Researcher: This site on S-adenosylmethionine decarboxylase proenzyme 2 is mostly helix, and it mixes aromatic rings with acidic side chains and histidines. How does a nanobody cover the rings while giving the polar groups partners?

The target sequence is: MEYSTFGKHIIVDLWGVDFSLLDDMYFLEHHLIHAADLSGAHVLNVSTKEFDPHGVTVLVLLSESHLSIHTYPEQNFAAIDCYTCGTTVEPQIAIDYIVSILKPNEMHIRRLIRGIGEIVNTD

The starting nanobody is: DVQLVESGGGLVNPGGSLRLSCAASGRTSSNGFMGWFRQAPGKEREFVVAIFGSGTTEDAVSLEGRFTISRDNAKNTVYLQINSLRPEDTAVYYCASEGGRRGTSIRSVDAYRYWGQGTLVTVSS

A model of the two together, with the target as the first chain:
Amino acid sequence: MEYSTFGKHIIVDLWGVDFSLLDDMYFLEHHLIHAADLSGAHVLNVSTKEFDPHGVTVLVLLSESHLSIHTYPEQNFAAIDCYTCGTTVEPQIAIDYIVSILKPNEMHIRRLIRGIGEIVNTD
Amino acid sequence: DVQLVESGGGLVNPGGSLRLSCAASGRTSSNGFMGWFRQAPGKEREFVVAIFGSGTTEDAVSLEGRFTISRDNAKNTVYLQINSLRPEDTAVYYCASEGGRRGTSIRSVDAYRYWGQGTLVTVSS
Repeated sequence: MEYSTFGKHIIVDLWGVDFSLLDDMYFLEHHLIHAADLSGAHVLNVSTKEFDPHGVTVLVLLSESHLSIHTYPEQNFAAIDCYTCGTTVEPQIAIDYIVSILKPNEMHIRRLIRGIGEIVNTD
Repeated sequence: DVQLVESGGGLVNPGGSLRLSCAASGRTSSNGFMGWFRQAPGKEREFVVAIFGSGTTEDAVSLEGRFTISRDNAKNTVYLQINSLRPEDTAVYYCASEGGRRGTSIRSVDAYRYWGQGTLVTVSS
């Protein structure tokens, strides 16, 4: 079965992450770019926003789709998702790297396959 | 605008240690990153180490942990501690401050907008 629209999508909630990491725009930007590189993805562009009084969003545009993070430092929480087309990029590698850097106390993951006629949870 | 002034360079024997200082003034950000680069004669400017606003650091793996960055926010100063100096560490050392091209590795010179004039470190052979 071969779908040109095939994609892997990983959605992750991280709890218990240090406030200072989640409010550091340059730290998050740097490490998300590296995570994408490790996954085999090619980074095209990065958009990053700091929010008042706290919080950071990083959107990494990839040839293979995207990697993103939204942080809530006051809640020690981050929402991450990585969506990649095709079969040569492994989004789990990017997620594993980010988890190793942020060191959350608690993590919730959904792994999805898209573009095959339905959305399938593969957990 | 940011002004960066390095100090502390000089002549040192192999195996010695040296601490460089970089005093920052002007429009600085306490949450910004700063870094150290070096340039040996005839070579490209290369990444040494950087510190993020959170206090986390990134260093060049090839330098084997001999170079440590620290920051004193009250004095608006970053430091570079260099240990176990070798002749190949001879270079002009530059302090740099963020504000360069976004979406670029902190290891790249392109990530940094403001640069000091450099301080020379010479390790005798």

Modeller: Every complex here is a computed model, and every binding outcome is a prediction from those models, not a measurement. Numbering runs sequentially along each chain, without an antibody scheme. Each mutant is compared with the parent, the best design so far.

Researcher: Take the binder's Ser54 to Asn, in CDR2. The serine packs against the target's Ser20 and Asp24, hydrogen bonding to Asp24 through side chain and backbone.

Modeller: Predicted affinity increases greatly, and this mutant becomes the parent. Asn54 keeps those interactions and also reaches the target's Phe27. The amide probably suits a spot that needs both a donor for an acid and a little length to meet a ring. Elsewhere, the binder's Glu98 loses its hydrogen bond to the target's Tyr26.

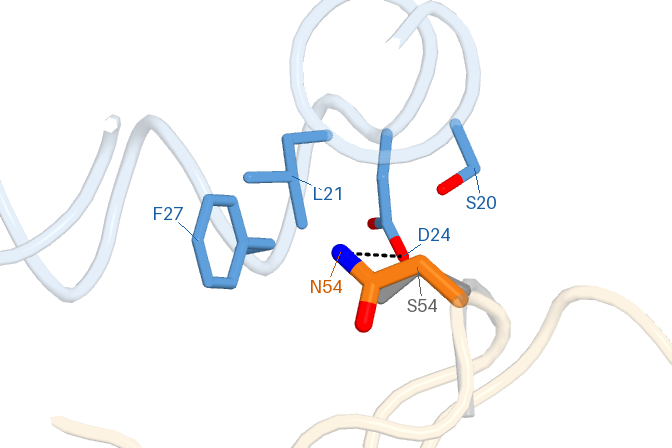
Ser54 to Asn near target Ser20, Asp24 and Phe27, with the old side chain gray, the new one orange and target residues blue. Each close-up shows one of several predicted models, with close polar atoms joined by dashes; the text goes by what most predictions agree on, which may be fewer bonds.

Researcher: What about Glu98 to Asp? That CDR3 glutamate still rests against the target's Tyr26.

Modeller: It is predicted to be tolerated, with no real gain, so the parent stays. The shorter Asp98 only grazes Tyr26, which suggests that this packing contributes little.

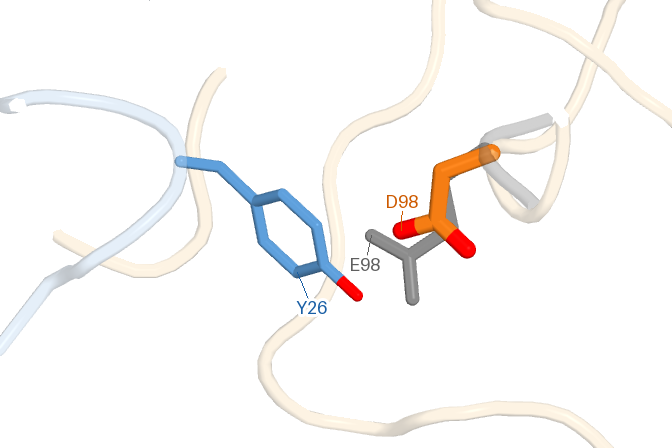
Glu98 to Asp beside target Tyr26.

Researcher: Suppose we combine Asn54 to Thr, Glu58 to Thr and Glu98 to Asn. Asn54 and Glu98 sit as described, and Glu58, in CDR2, packs against and hydrogen bonds to the target's His30.

Modeller: This is expected to be a much weaker binder. No reliable complex emerges, so there are no new contacts to read. Threonine may be too short to replace either CDR2 side chain, but the three effects cannot be separated.

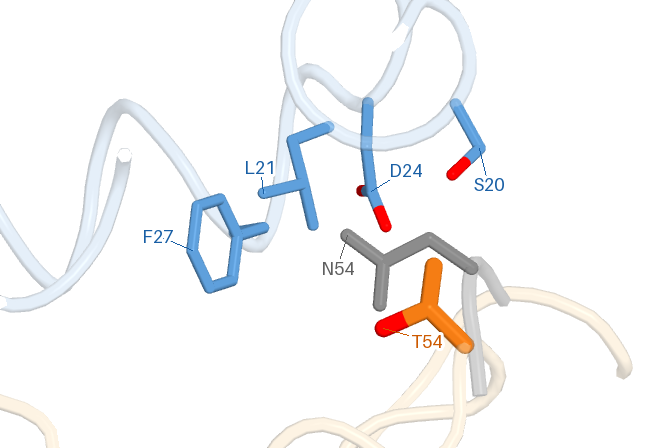
Asn54 to Thr near target Ser20, Asp24 and Phe27.

Researcher: And Glu58 to Ala alone, removing the carboxylate that meets the target's His30?

Modeller: That is predicted to be severely damaging, and the binder's placement becomes uncertain. A methyl group offers neither glutamate's reach nor its polarity, so I infer that one or both matter beside the target's histidines.

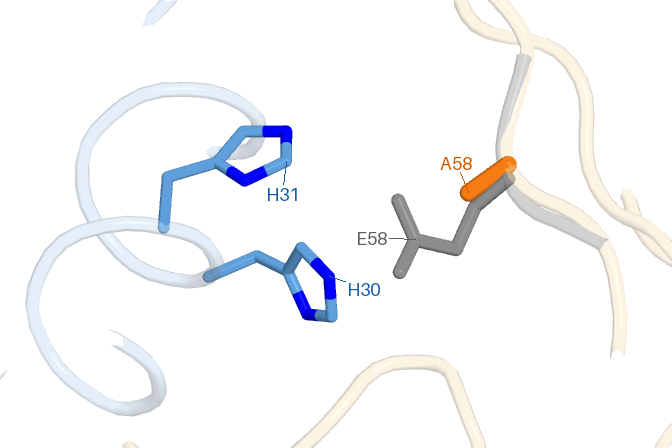
Glu58 to Ala, laid onto the parent's pose, near target His30 and His31.

Researcher: How does Gly99 to Ala fare? This CDR3 glycine makes no lasting contact with the target.

Modeller: It is predicted to impair binding. Ala99 makes no lasting contact either, while the binder's Glu98 regains its hydrogen bond to Tyr26 and its Arg102 gains one to the backbone of the target's Thr48. The contacts do not explain the loss. The loop may need glycine's backbone freedom.

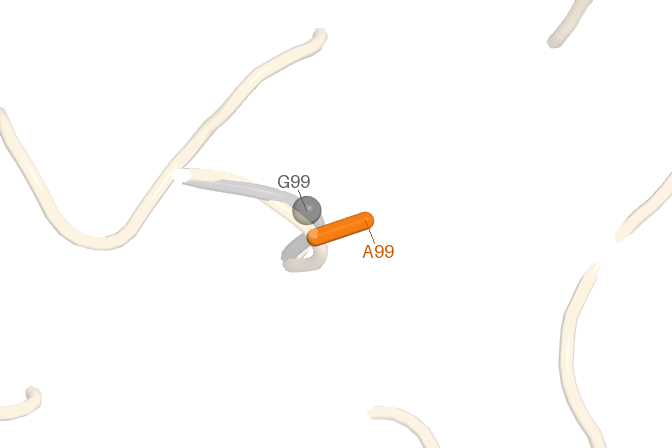
Gly99 to Ala, with no target residue close enough to be drawn.

Researcher: Consider Phe33 to Trp, Phe52 to Gly and Arg102 to Thr. Phe33 in CDR1 lies against the target's Tyr26, and Phe52 in CDR2 against Tyr26, Phe27 and His30. Arg102 in CDR3 packs against the target's Met25 and Tyr26 and forms a salt bridge with Glu29.

Modeller: Predicted affinity decreases sharply, and the model finds no convincing way to dock the mutant. Stripping the ring from position 52 plausibly leaves the target's aromatic patch uncovered, though the bulkier tryptophan or the lost charge could also be responsible.

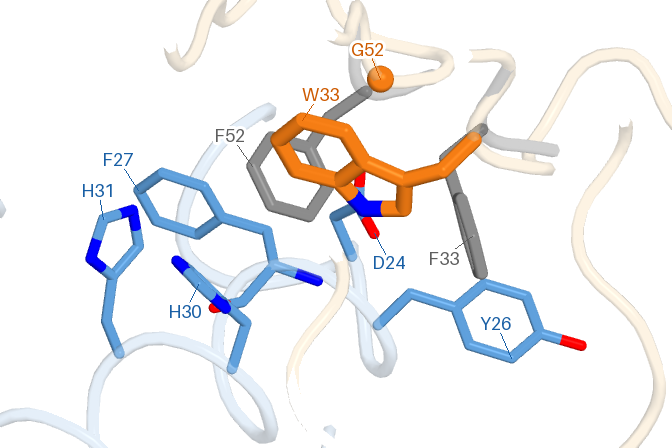
Phe52 to Gly and Phe33 to Trp, laid onto the parent's pose, near target Tyr26, Phe27 and His30.

Researcher: What happens with Ile106 to Gln? This CDR3 isoleucine packs against the target's His30 and makes a backbone hydrogen bond to it.

Modeller: The mutation is predicted to impair binding greatly, leaving no trustworthy binding geometry. A branched hydrocarbon may seat against the histidine ring better than a long, flexible amide does.

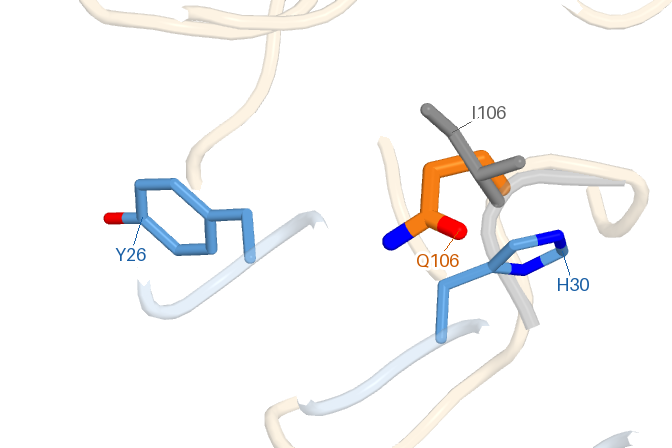
Ile106 to Gln, laid onto the parent's pose, near target Tyr26 and His30.

Researcher: Take Asn54 to Trp, where the asparagine bonds to the target's Asp24 and touches Ser20 and Phe27.

Modeller: The mutant is expected to be a far weaker binder, and its position on the target is unresolved. Although Phe27 offers an aromatic neighbour, an indole is probably too large to fit while preserving the bonds to Asp24.

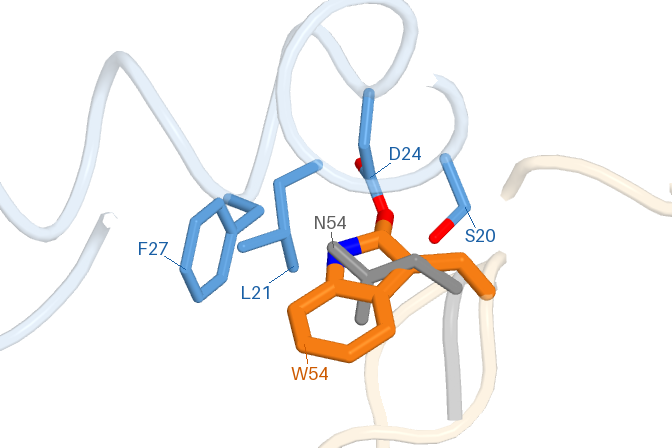
Asn54 to Trp near target Ser20, Asp24 and Phe27.

Researcher: What of Arg102 to Lys, Thr104 to Asn and Ser105 to Thr, all in CDR3? Arg102 pairs with the target's Glu29 and packs against Met25 and Tyr26. Thr104 brushes the target's Ile33, and Ser105 brushes His30 and Ile33.

Modeller: The set is predicted to be tolerated, without displacing the parent. Lys102 gives up the arginine's contacts and hydrogen bonds to the backbone of the target's Thr48. Asn104 remains peripheral, while Thr105 packs against His30 and Ile33. Gains may offset losses, but the salt bridge appears dispensable in this combination.

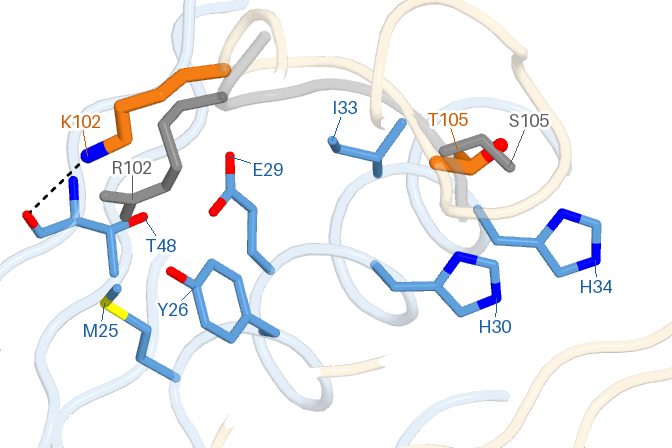
Arg102 to Lys and Ser105 to Thr near target Glu29, His30, Ile33 and Thr48.

Researcher: Now Ser30 to Pro and Phe33 to Pro in CDR1, with Arg107 to Tyr in CDR3. Ser30 has no persistent target contact, Phe33 lies against the target's Tyr26, and Arg107 just skims the target's His30.

Modeller: Together they are predicted to be advantageous, and all three pass into the new parent. Pro30 still has no persistent contact, Pro33 keeps the packing against Tyr26, and Tyr107 settles against His30. The binder's Glu58 lets go of His30, hydrogen bond included, and packs against the target's His31, so that bond is apparently not essential. The binder's Gly53 also loses a backbone hydrogen bond to Asp24. Ring packing by the tyrosine and stiffening by the prolines are both plausible, but no mutant isolates either.

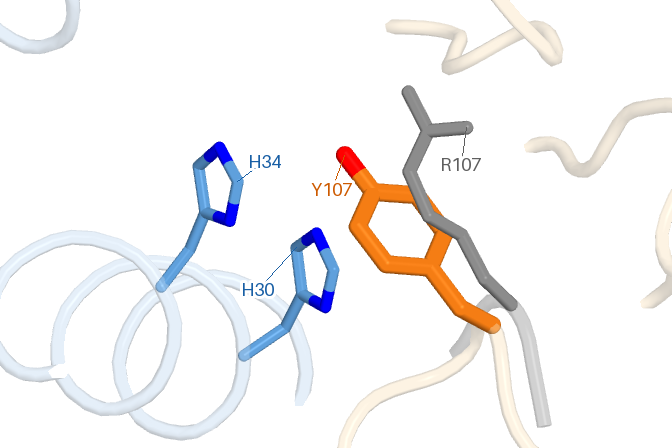
Arg107 to Tyr near target His30 and His34.

Researcher: On that parent, consider Gly53 to Ile, Glu98 to Ile and Thr104 to Asn. Gly53 in CDR2 grazes the target's Asp24, Glu98 rests against Tyr26, and Thr104 lightly touches Glu29 and Ile33.

Modeller: Predicted affinity decreases. Ile53 still only grazes Asp24, Ile98 packs against Tyr26, and Asn104 brushes Ile33. Meanwhile the binder's Arg102 leaves Tyr26, and its Gly103 loses a backbone hydrogen bond to Glu29. CDR3 may be shifting out of place, though I cannot say which mutation moves it.

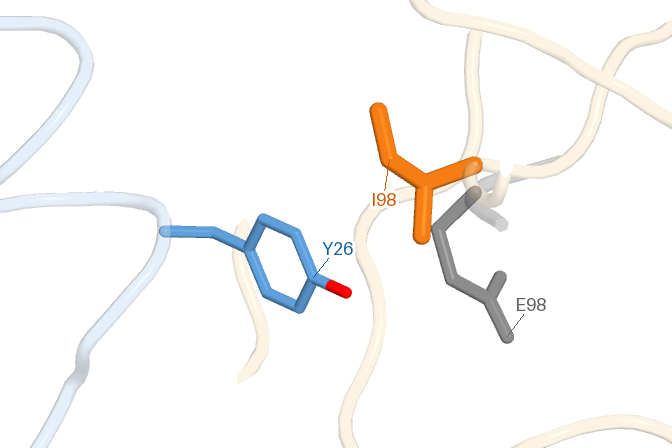
Glu98 to Ile beside target Tyr26.

Researcher: And Glu98 to Tyr alone, putting a ring where the glutamate meets the target's Tyr26?

Modeller: That is predicted to be damaging. Tyr98 packs against Tyr26 and adds a hydrogen bond to the target's Glu29, so the contacts do not account for the result. Since aspartate is tolerated, this position may prefer an acid or a less bulky side chain.

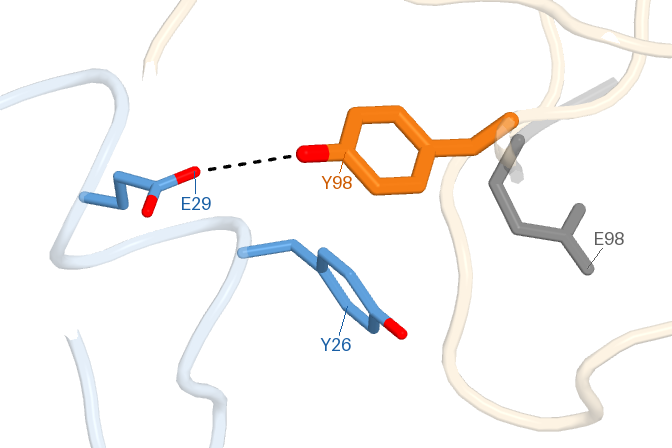
Glu98 to Tyr near target Tyr26 and Glu29.

Researcher: What about Thr104 to Tyr? The threonine is at the fringe of the target's Glu29 and Ile33.

Modeller: Predicted affinity is essentially unchanged, and the parent stays. Tyr104 is just as marginal to those residues, although the binder's Ser105 now packs against His30. Position 104 probably lies too far out for a ring to help.

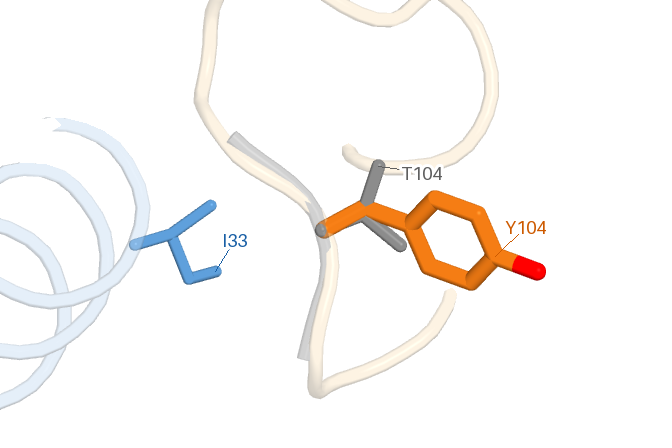
Thr104 to Tyr beside target Ile33.

Researcher: Suppose we make Gly53 to Asp, Asn54 to Ser and Thr104 to Lys. Gly53 grazes the target's Asp24, Asn54 engages Ser20, Asp24 and Phe27, and Thr104 brushes Glu29 and Ile33.

Modeller: This is expected to be a much weaker binder. Ser54 keeps the bonds to Asp24 but loses Phe27, Asp53 sits at the edge of Asp24, and Lys104 has no steady partner. The binder's Arg102 trades its Glu29 salt bridge for a hydrogen bond to the Thr48 backbone. Reversing the earlier gain at 54 likely contributes, and repulsion between the aspartates may add to it.

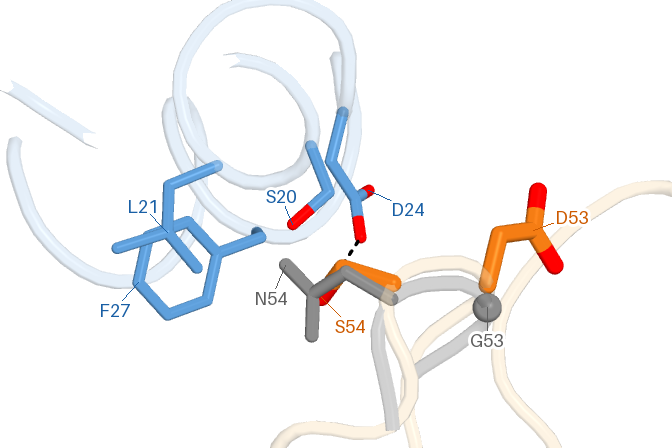
Asn54 to Ser and Gly53 to Asp near target Ser20, Asp24 and Phe27.

Researcher: How about Arg102 to Ser, Ser105 to Thr and Ile106 to Ser? Arg102 meets the target's Tyr26 and Glu29, Ser105 skims His30 and Ile33, and Ile106 packs and bonds with His30.

Modeller: They are predicted to impair binding. Ser102 scarcely reaches Glu29, while Thr105 packs against His30 and Ile33. Ser106 keeps the isoleucine's contacts and adds a hydrogen bond to His30, and the binder's Gly53 regains its backbone bond to Asp24. Those additions apparently fail to repay the loss of a long cation at 102, of hydrocarbon at 106, or both.

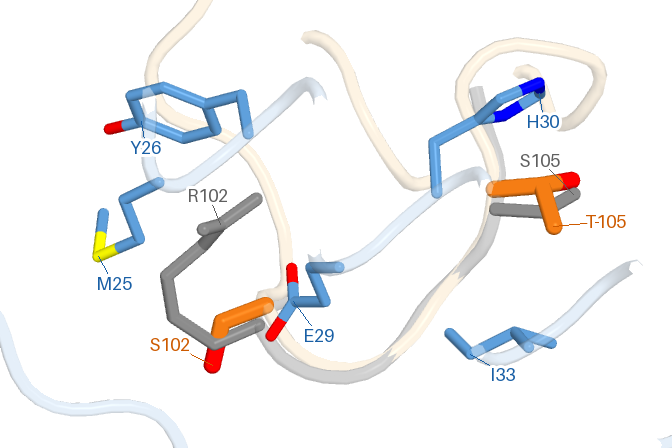
Ser105 to Thr and Arg102 to Ser near target Tyr26, Glu29, His30 and Ile33.

Researcher: Take Asn54 to Lys, Ile106 to Leu and Tyr107 to Leu. Asn54 bonds to the target's Asp24 and touches Ser20 and Phe27, while the other two lie against His30.

Modeller: The combination is predicted to be severely damaging, and no dependable complex forms in the model. Lysine could complement Asp24 in charge but may be too long, and the leucines may fit His30 poorly. The blame cannot be divided.

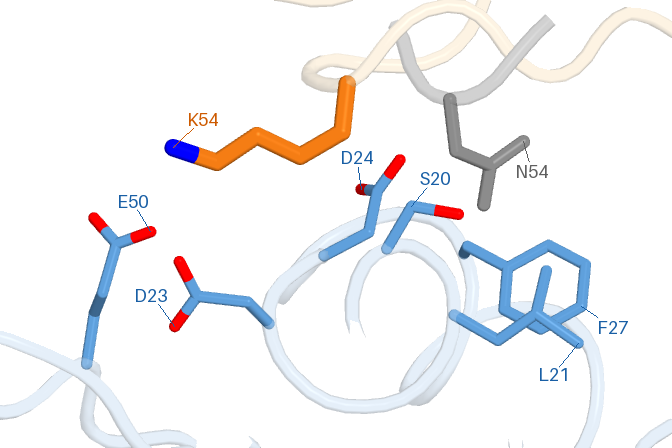
Asn54 to Lys near target Ser20, Asp24 and Phe27.

Researcher: Which design comes out best, and what does this target want?

Modeller: The best carries Ser30 to Pro, Phe33 to Pro, Ser54 to Asn and Arg107 to Tyr. It has a confidently modelled interface and is expected to be a much stronger binder than the starting nanobody.

Its sequence is: DVQLVESGGGLVNPGGSLRLSCAASGRTSPNGPMGWFRQAPGKEREFVVAIFGNGTTEDAVSLEGRFTISRDNAKNTVYLQINSLRPEDTAVYYCASEGGRRGTSIYSVDAYRYWGQGTLVTVSS

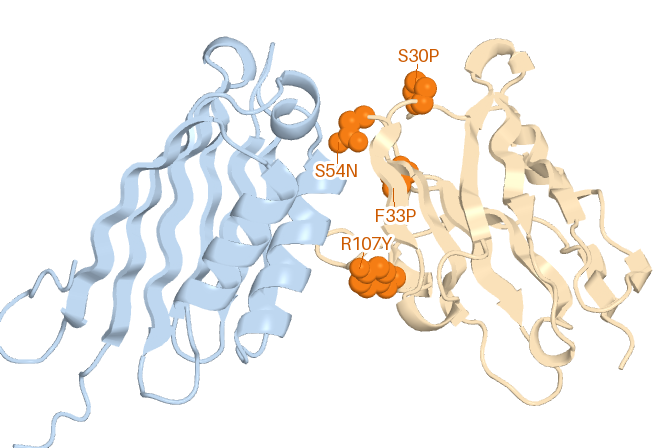
The whole final complex, with the target pale blue, the binder pale orange and side chains that differ from the start as orange spheres.

The predictions favor a compact amide at binder position 54, bonding to the target's Asp24 while reaching Phe27. They favor keeping Glu58 beside the target's histidines and the branched, nonpolar Ile106 against His30. The binder's Phe52, Pro33 and Thr56 cover the target's Tyr26 and Phe27, and Tyr107 adds a ring against His30, though none is tested alone. Near the target's Glu29, they lean toward a long, positive side chain at 102, with the backbone of Gly103 supplying a hydrogen bond. An acid at 98 and glycine at 99 are the safer choices, while 104 offers little to gain.

The predictions argue against great bulk at 54, a tyrosine at 98, cutting 58 back to alanine and a polar replacement at 106. They also warn against trusting an added hydrogen bond, since several mutants gain one and are still predicted to bind more weakly.